# Side-chain changes in a nanobody against a Massilia acetyltransferase

The target is a putative acetyltransferase from Massilia.

Target sequence: MTVPLQPADSRFAIERATREDQVLLFRMLQFYYFEATQWSGEDLLEDGLFESDPAGVASYCEPDGVDAAWLLKVDGHPAGVVLVELIPFEGGQIRELADLFVMPKYRGLGLAEAATRKIVPGHEGPWLVSVFRKDERALRYWQGAFARLPFRSVQPGPHHALFHQFIINGDVPD

Starting nanobody, numbered sequentially rather than by an antibody scheme: QVQLQESGGGLVQAGGSLRLSCAASGSFSRHAIMGWYRQAPGKQREFVAISKHLFTLLAGSVKGRFTISRDNAKNTVYLQMNSLEPEDTAVYYCNVIYVDDDYWGQGTQVTVSA

Here is the predicted structure of the unmutated complex.
């Protein structure tokens, strides 16, 4: 039996994490850290976790916090995470899509792009995307997303030796 | 404006350990990337380690021997250097990286004798 012609995004839930989600967020991020060891150099600790305290993600779960996390689900199952941070830029601040992770089982469904579209609504900006140069999978994702999603603009961000940096919708006049 | 103060350098015999500290002050974001670079005599400054967000990234030459850690409450980054080799002799610089700005400390000398 096939599931033809239904939009894949009808299966998706993309929602802000709340305080009740802190443990889930922490555990989802362990899978991301595991996958990242291919380039990061991080070692697993003796307790079976990467160097990450559950309290370290609490700020992303605060309803009035400057940081946010988004939980991605497919058919009700946890499937991914997006982290958003507010960071200094050009004498002010810029929002960063700091991390985007989808469990391998749920890749190829358009979930990451659906999440990006919801989190960066319309033509709002500017947003920063900063990708470690060694993270080739993440770079391939963003290059595809920049080609397919209806951003007003995508410009190179400032050069850095460790990162590819991109500014989304950053061409609004002063 | 970020100001950086490094400490913990010195002379150590091969196989020994040192711990470097770098405290950041001024206008500082907890999401700033903090890290360490080093410059040996006659060489270009090279990457050692950074702490970004929930990740660390270590240079291949120091994996398994160095550990970077961060105390966001004190705006301080640490470099624990174990199993030191003479090739680790360098001035070690603390670095804070923002999107469009890098800030550097004055450097602290680490000398590893054979």
């Amino acid at each position: 039996m096939t599931v033809p012609l239904q939009p894949a995004d009808s299966r998706f839930a993309i929602e802000r994490a709340t305080r009740e989600d802190q443990v889930l967020l922490f555990r989802m991020l362990q899978f991301y850290y595991f996958e990242a060891t291919q380039w990061s150099g991080e070692d697993l600790l003796e307790d079976g976790l990467f160097e990450s305290d559950p309290a370290g993600v609490a700020s992303y779960c605060e309803p009035d916090g400057v940081d946010a996390a988004w939980l991605l689900k497919v058919d009700g199952h946890p499937a991914g995470v997006v982290l958003v941070e507010l960071i200094p830029f050009e004498g002010g601040q810029i929002r960063e899509l700091a991390d985007l992770f989808v469990m391998p089982k749920y890749r190829g469904l358009g979930l990451a792009e659906a999440a990006t579209r919801k989190i960066v609504p319309g033509h709002e900006g500017p947003w920063l995307v900063s990708v470690f140069r060694k993270d080739e999978r993440a770079l391939r994702y963003w290059q595809g997303a920049f080609a397919r999603l209806p951003f007003r603009s995508v410009q190179p961000g400032p050069h850095h030796a460790l990162f590819h940096q991109f500014i989304i919708n950053g061409d609004v006049p002063d | 404006q970020v100001q950086l103060q490094e400490s913990g350098g010195g002379l150590v015999q091969a196989g020994g350990s040192l711990r470097l500290s770098c405290a950041a002050s001024g206008s500082f974001s907890r999401h700033a990337i903090m890290g360490w670079y080093r410059q040996a005599p006659g060489k270009q400054r090279e990457f050692v380690a950074i702490s970004k967000h929930l990740f660390t990234l270590l240079a291949g030459s120091v994996k398994g021997r160095f550990t970077i850690s961060r105390d966001n409450a004190k705006n301080t980054v640490y470099l624990q250097m174990n199993s030191l080799e003479p090739e680790d002799t360098a001035v070690y610089y603390c670095n804070v990286i923002y999107v469009d700005d890098d800030y550097w400390g004055q450097g602290t000398q680490v000398t590893v004798s054979a």

Every structure and binding outcome here comes from computation, not experiment.

## 1. Ser29→Ile/His31→Gln/Val99→Tyr

The binder with Ser29→Ile/His31→Gln/Val99→Tyr is predicted to be a far weaker hit than the starting design, our first reference. Originally, CDR1's Ser29 touches target Pro88, its His31 hydrogen-bonds to target Asp67, and CDR3's Val99 nestles among target Ile87, Phe89, Leu128 and Pro158. The variant cannot be placed reliably on the target. Tyrosine may be too bulky for that hydrophobic patch, but no single change can be blamed.

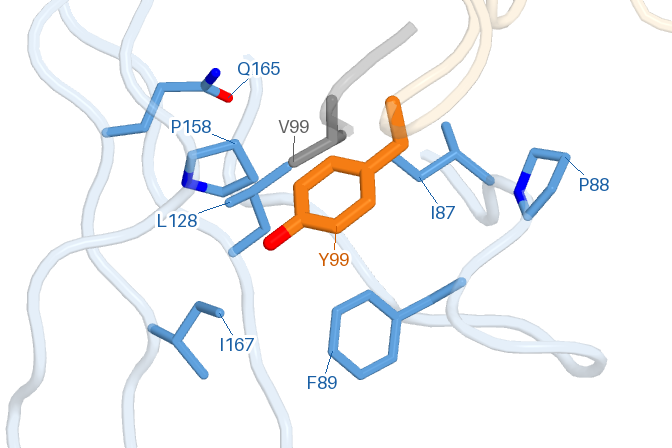
Val99→Tyr, with the old side chain gray and the new one orange, beside target Ile87, Phe89, Leu128 and Pro158 in blue. The close-ups each come from a single predicted structure, whose polar contacts are dashed; the text goes by what most predictions agree on, which may be fewer bonds.

## 2. Leu57→Gln/Ile97→Arg/Asp100→Val

Predicted binding after Leu57→Gln/Ile97→Arg/Asp100→Val is far worse than the reference's. Leu57 in CDR2 normally lies against target Trp39, Ser40, Phe132 and Leu162, while in CDR3 Ile97 meets target His160 and Asp100 hydrogen-bonds to the backbone of target Glu90. No trustworthy pose emerges, so a polar glutamine on a greasy surface is only one possible cause.

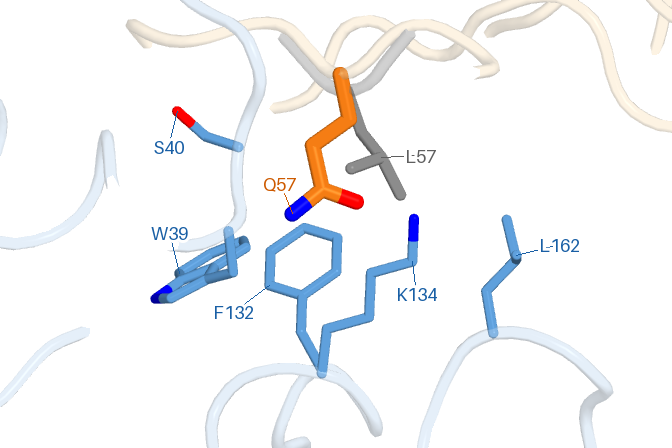
Leu57→Gln, overlaid on the reference pose, near target Trp39, Phe132 and Leu162.

## 3. Leu54→Asn/Ile97→Val/Val99→Ile

Introduced into the binder, Leu54→Asn/Ile97→Val/Val99→Ile severely compromises predicted affinity. The CDR2 leucine that rests on target Tyr33 becomes polar, and the two CDR3 residues each gain or lose a carbon. The modelled complex is too uncertain to show which matters, and the starting design remains the reference.

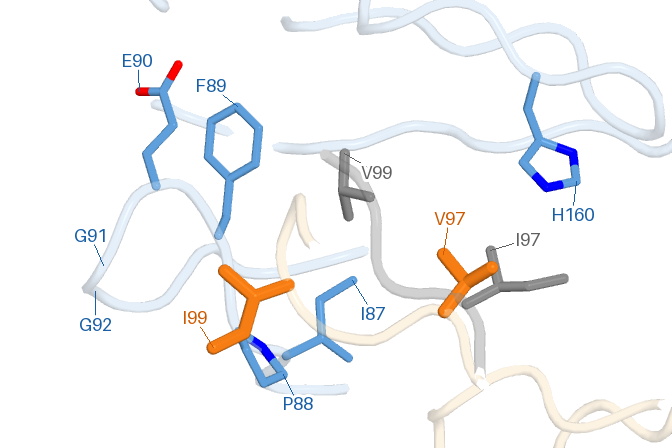
Val99→Ile and Ile97→Val, overlaid on the reference pose, with target Ile87, Phe89 and His160.

## 4. Tyr98→Asn

With Tyr98→Asn, the binder is computed to be a hit comparable to the reference. Asparagine keeps this CDR3 position's contact with target Pro88, suggesting that the ring is dispensable. Elsewhere, binder His53 loses its hydrogen bonds to target Tyr60 and Asp99. The change is not kept.

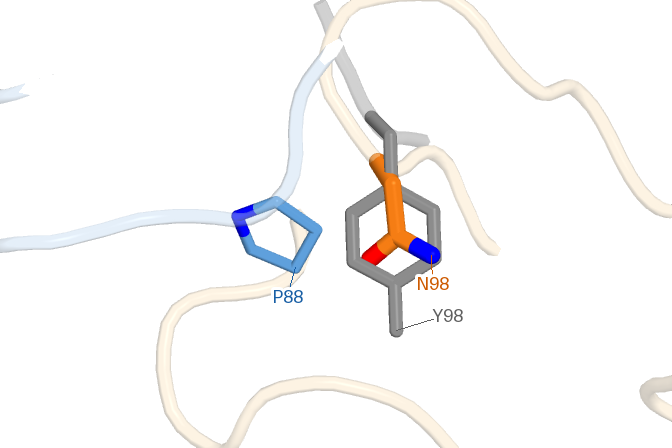
Tyr98→Asn beside target Pro88.

## 5. Ile97→Asn

Modelled binding after Ile97→Asn is better than the reference's. Isoleucine sits against target His160, whereas asparagine only grazes it, and binder Ile50 and Lys52 lose touch with target Phe132. These contacts do not explain the gain. This variant becomes the reference.

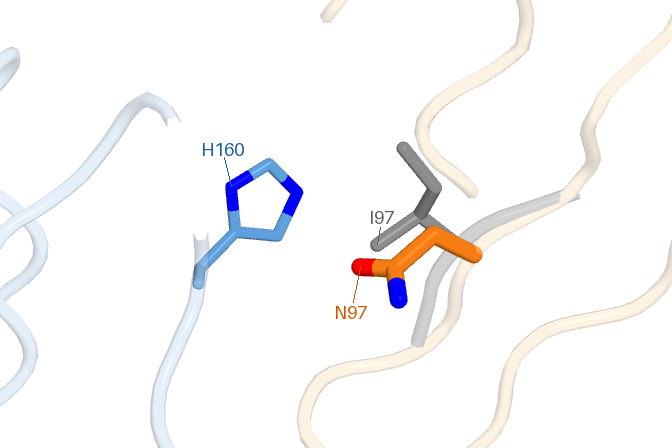
Ile97→Asn beside target His160.

## 6. Tyr98→Gly

Putting Tyr98→Gly into the binder lowers its expected affinity. The contact with target Pro88 disappears, as does that between binder Phe55 and target Tyr32. Since asparagine is tolerated here, the trouble may be that glycine, with no side chain, leaves CDR3 too flexible.

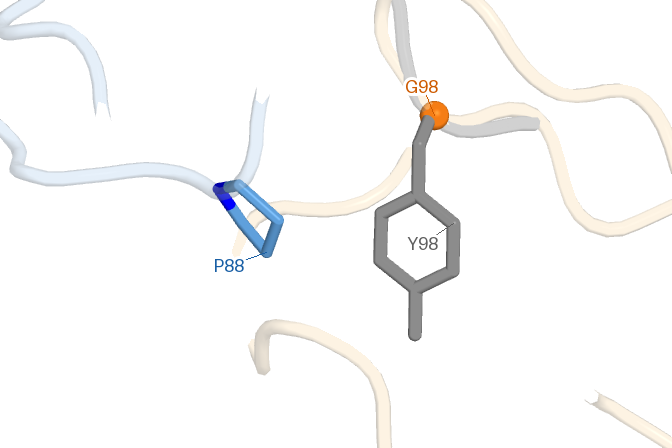
Tyr98→Gly beside target Pro88.

## 7. Val99→Leu

The binder with Val99→Leu is a weaker predicted hit than the reference. Leucine still reaches target Ile87, Phe89 and Leu128 but gives up Pro158, and neighbouring binder Asp100 loses its hydrogen bond to the backbone of target Glu90. The longer side chain may nudge the loop in this setting, so valine stays.

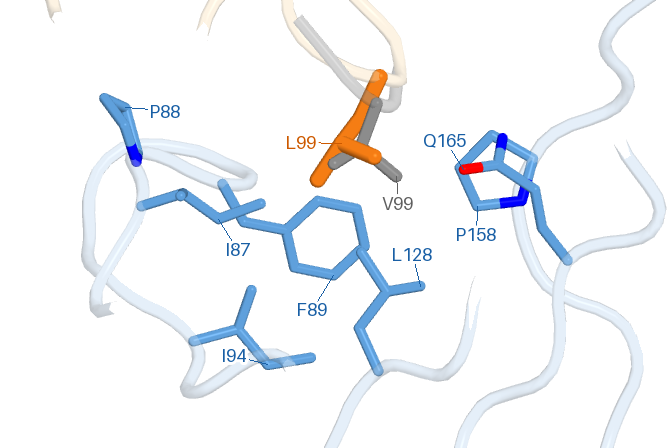
Val99→Leu among target Ile87, Phe89, Leu128 and Pro158.

## 8. Arg30→Lys/Leu57→Ile/Tyr98→Phe

After Arg30→Lys/Leu57→Ile/Tyr98→Phe, computed binding is better than the reference's. Lys30 in CDR1 retains arginine's hydrogen bond to target Ser59 and salt bridge to target Asp67. Ile57 stays on target Trp39, Ser40 and Phe132 while trading Leu162 for Phe163, and Phe98 still meets target Pro88.

Each change adjusts shape while largely preserving chemistry. None can be credited alone, and all three carry forward.

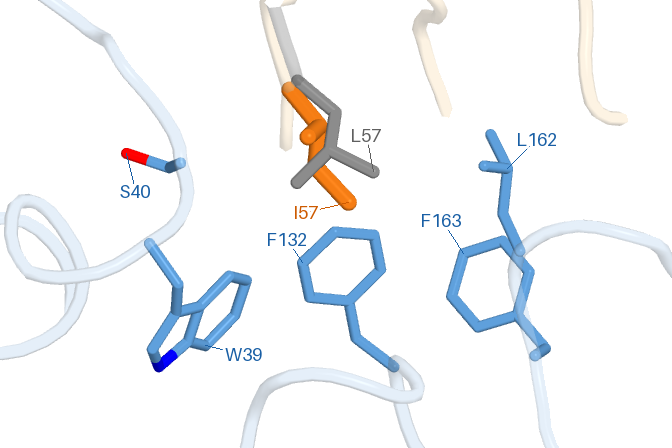
Leu57→Ile with target Trp39, Phe132, Leu162 and Phe163.

## 9. Leu58→Tyr

Introduced into CDR2, Leu58→Tyr leaves predicted affinity about the same. The hydrogen bond to target Ser40 survives, as suits a bond between two backbones. Tyrosine adds a contact with target Glu42, but binder Thr56 loses its packing and backbone hydrogen bond to that residue, so the effects may cancel. Leu58 stays.

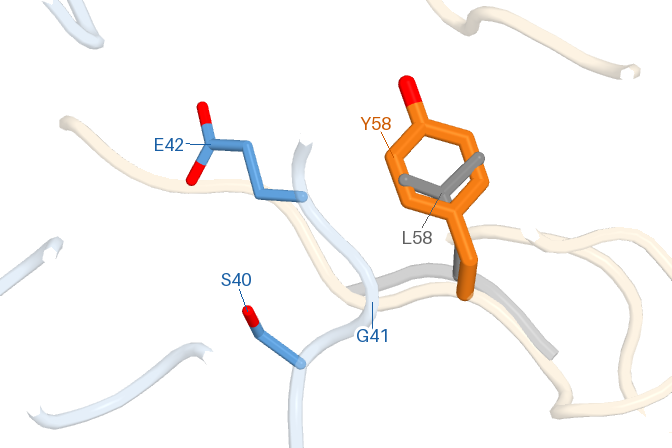
Leu58→Tyr alongside target Ser40, Gly41 and Glu42.

## 10. His31→Phe

The binder carrying His31→Phe is modelled as a weaker hit than the reference. Histidine now hydrogen-bonds to target Asp67 and Glu85 and also touches Ile87. Phenylalanine lies against the same residues but cannot form those bonds, which probably makes it a poorer partner for this acidic spot.

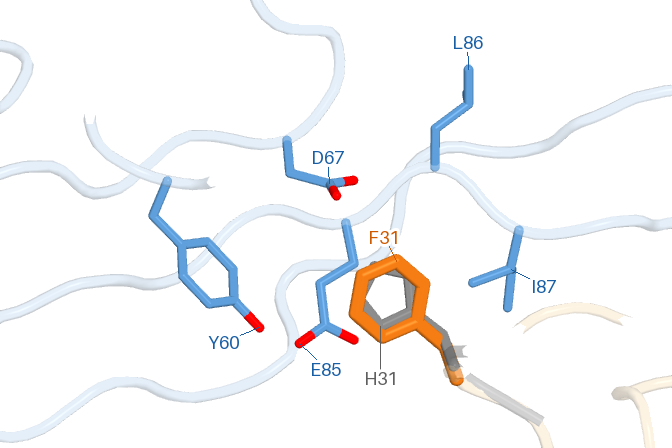
His31→Phe with target Asp67, Glu85 and Ile87.

## 11. Ile33→Ser/Leu58→Arg/Asp100→Ser

Binding after Ile33→Ser/Leu58→Arg/Asp100→Ser is predicted to be worse than the reference's. Arg58 gains a salt bridge to target Asp43 and a hydrogen bond to the backbone of target Gly41. However, Ser33 in CDR1 loses isoleucine's contact with target Phe163, and Ser100 lets go of target Phe89 and Glu90. The losses plausibly outweigh the new bonds, though the changes are not separated.

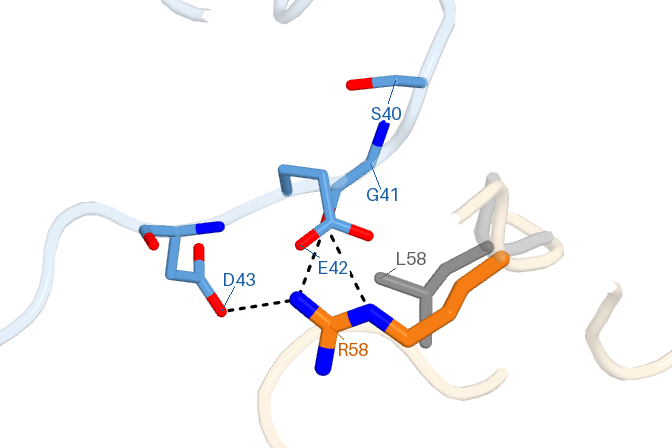
Leu58→Arg near target Ser40, Gly41, Glu42 and Asp43.

## 12. Phe55→Met/Thr56→Asn/Val99→Leu

Together, Phe55→Met/Thr56→Asn/Val99→Leu give an improved predicted affinity. In CDR2, flexible Met55 covers the same helical surface as phenylalanine: target Tyr32, Tyr33, Ala36 and Trp39. Asn56 keeps a side-chain hydrogen bond to target Glu42 but drops the backbone one, and Leu99 again misses target Pro158.

Because Val99→Leu alone does worse in variant 7, the gain may come from the CDR2 changes or the altered background; the contacts do not settle it. This variant becomes the reference.

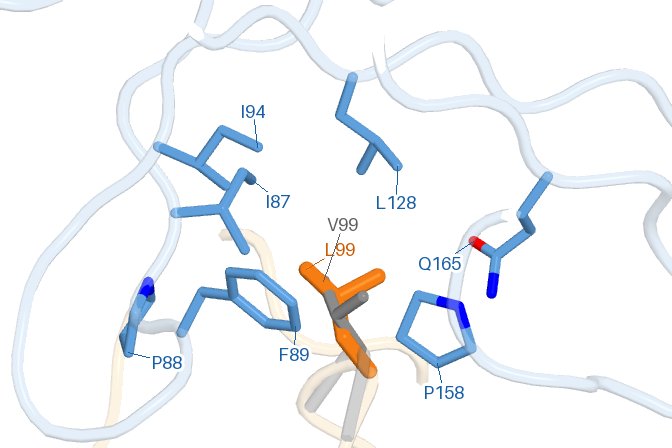
Val99→Leu with target Ile87, Phe89, Leu128 and Pro158.

## 13. Leu54→Ala/Asn56→Asp/Phe98→His

The binder with Leu54→Ala/Asn56→Asp/Phe98→His is expected to be a weaker hit than the reference. Leu54 rests against target Tyr33 and Tyr60, with a backbone hydrogen bond to the former, whereas alanine hardly reaches the target. Asp56 brings a negative charge near target Glu42 and Glu51, and His98 only brushes target Pro88. Lost packing and charge repulsion could both contribute.

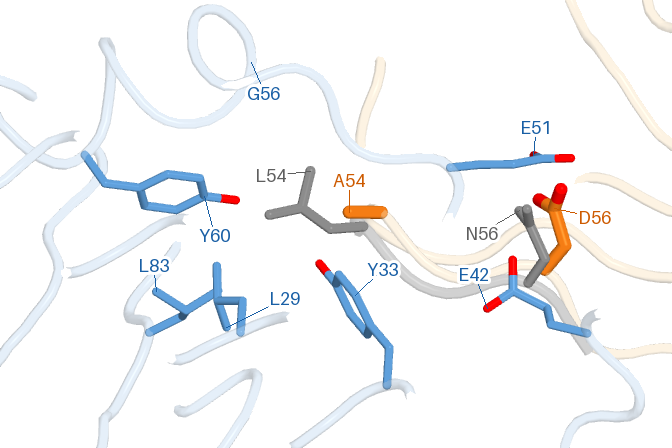
Leu54→Ala and Asn56→Asp with target Tyr33, Glu42, Glu51 and Tyr60.

## 14. His31→Phe/Phe98→Leu/Asp100→Glu

Computed binding after His31→Phe/Phe98→Leu/Asp100→Glu is on par with the reference's. Phe31 gives up the bonds to target Asp67 and Glu85 and lies against Ile87 and Pro88. Leu98 makes no lasting contact, while Glu100 reproduces aspartate's interactions with target Phe89 and Glu90. The contacts leave it unclear why His31→Phe is tolerated here but not alone. The reference is unchanged.

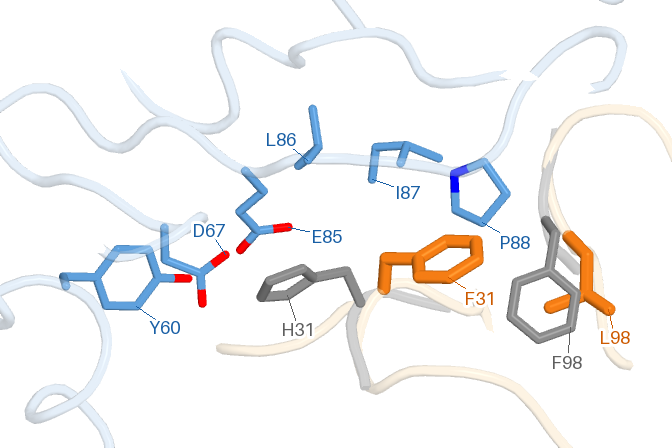
His31→Phe and Phe98→Leu with target Asp67, Glu85, Ile87 and Pro88.

## 15. Ile57→Leu/Leu99→Glu/Asp100→Gln

Introduced into the binder, Ile57→Leu/Leu99→Glu/Asp100→Gln compromises modelled affinity. Leu57 regains target Leu162, but Glu99 abandons target Ile87, Phe89 and Leu128 for Pro88, and Gln100 lacks the bond to the backbone of target Glu90. A charge at the hydrophobic patch is a likely culprit, though it is not tested alone.

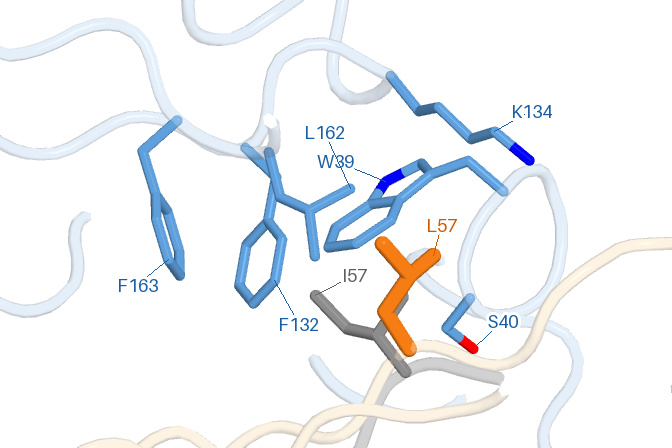
Ile57→Leu with target Trp39, Ser40, Phe132 and Leu162.

## What this target wants from a binder

The best design is variant 12, predicted to bind far better than the start, with a confidently modelled interface. It carries Arg30→Lys/Phe55→Met/Thr56→Asn/Leu57→Ile/Ile97→Asn/Tyr98→Phe/Val99→Leu.

Final sequence: QVQLQESGGGLVQAGGSLRLSCAASGSFSKHAIMGWYRQAPGKQREFVAISKHLMNILAGSVKGRFTISRDNAKNTVYLQMNSLEPEDTAVYYCNVNFLDDDYWGQGTQVTVSA

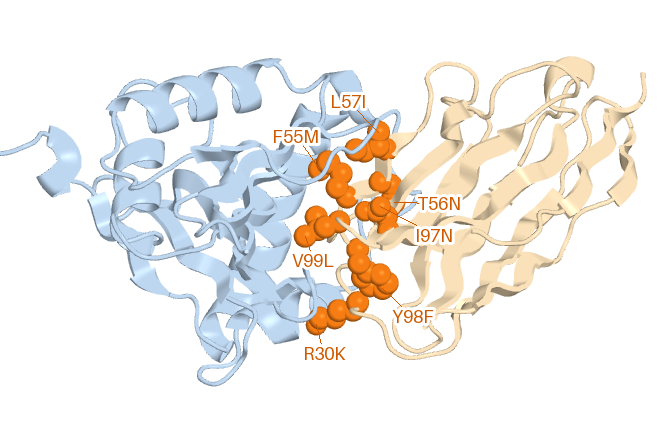
The final complex, with the target pale blue, the binder pale orange and side chains that differ from the start as orange spheres.

The predictions favor medium-sized hydrophobic side chains at binder positions 54, 55 and 57, facing target Tyr33, Trp39 and Phe132. At 99 they favor valine or leucine, depending on context, against target Ile87, Phe89 and Leu128.

Around these patches, they favor positive charges or hydrogen-bond donors opposite the target's acids: binder Lys30 and His31 at Asp67, and binder Asn56 at Glu42. Binder Lys52 and His53 engage target Glu96 and Glu85, though neither is varied. In CDR3, asparagine beats isoleucine at 97, position 98 accepts several side chains, and aspartate or glutamate at 100 keeps the bond to the backbone of target Glu90.

The predictions argue against glycine at 98 and phenylalanine as a lone change at 31. Less certainly, since the evidence comes from combined changes, they disfavor tyrosine or glutamate at 99, aspartate at 56, and small or polar replacements at 33, 54 and 57.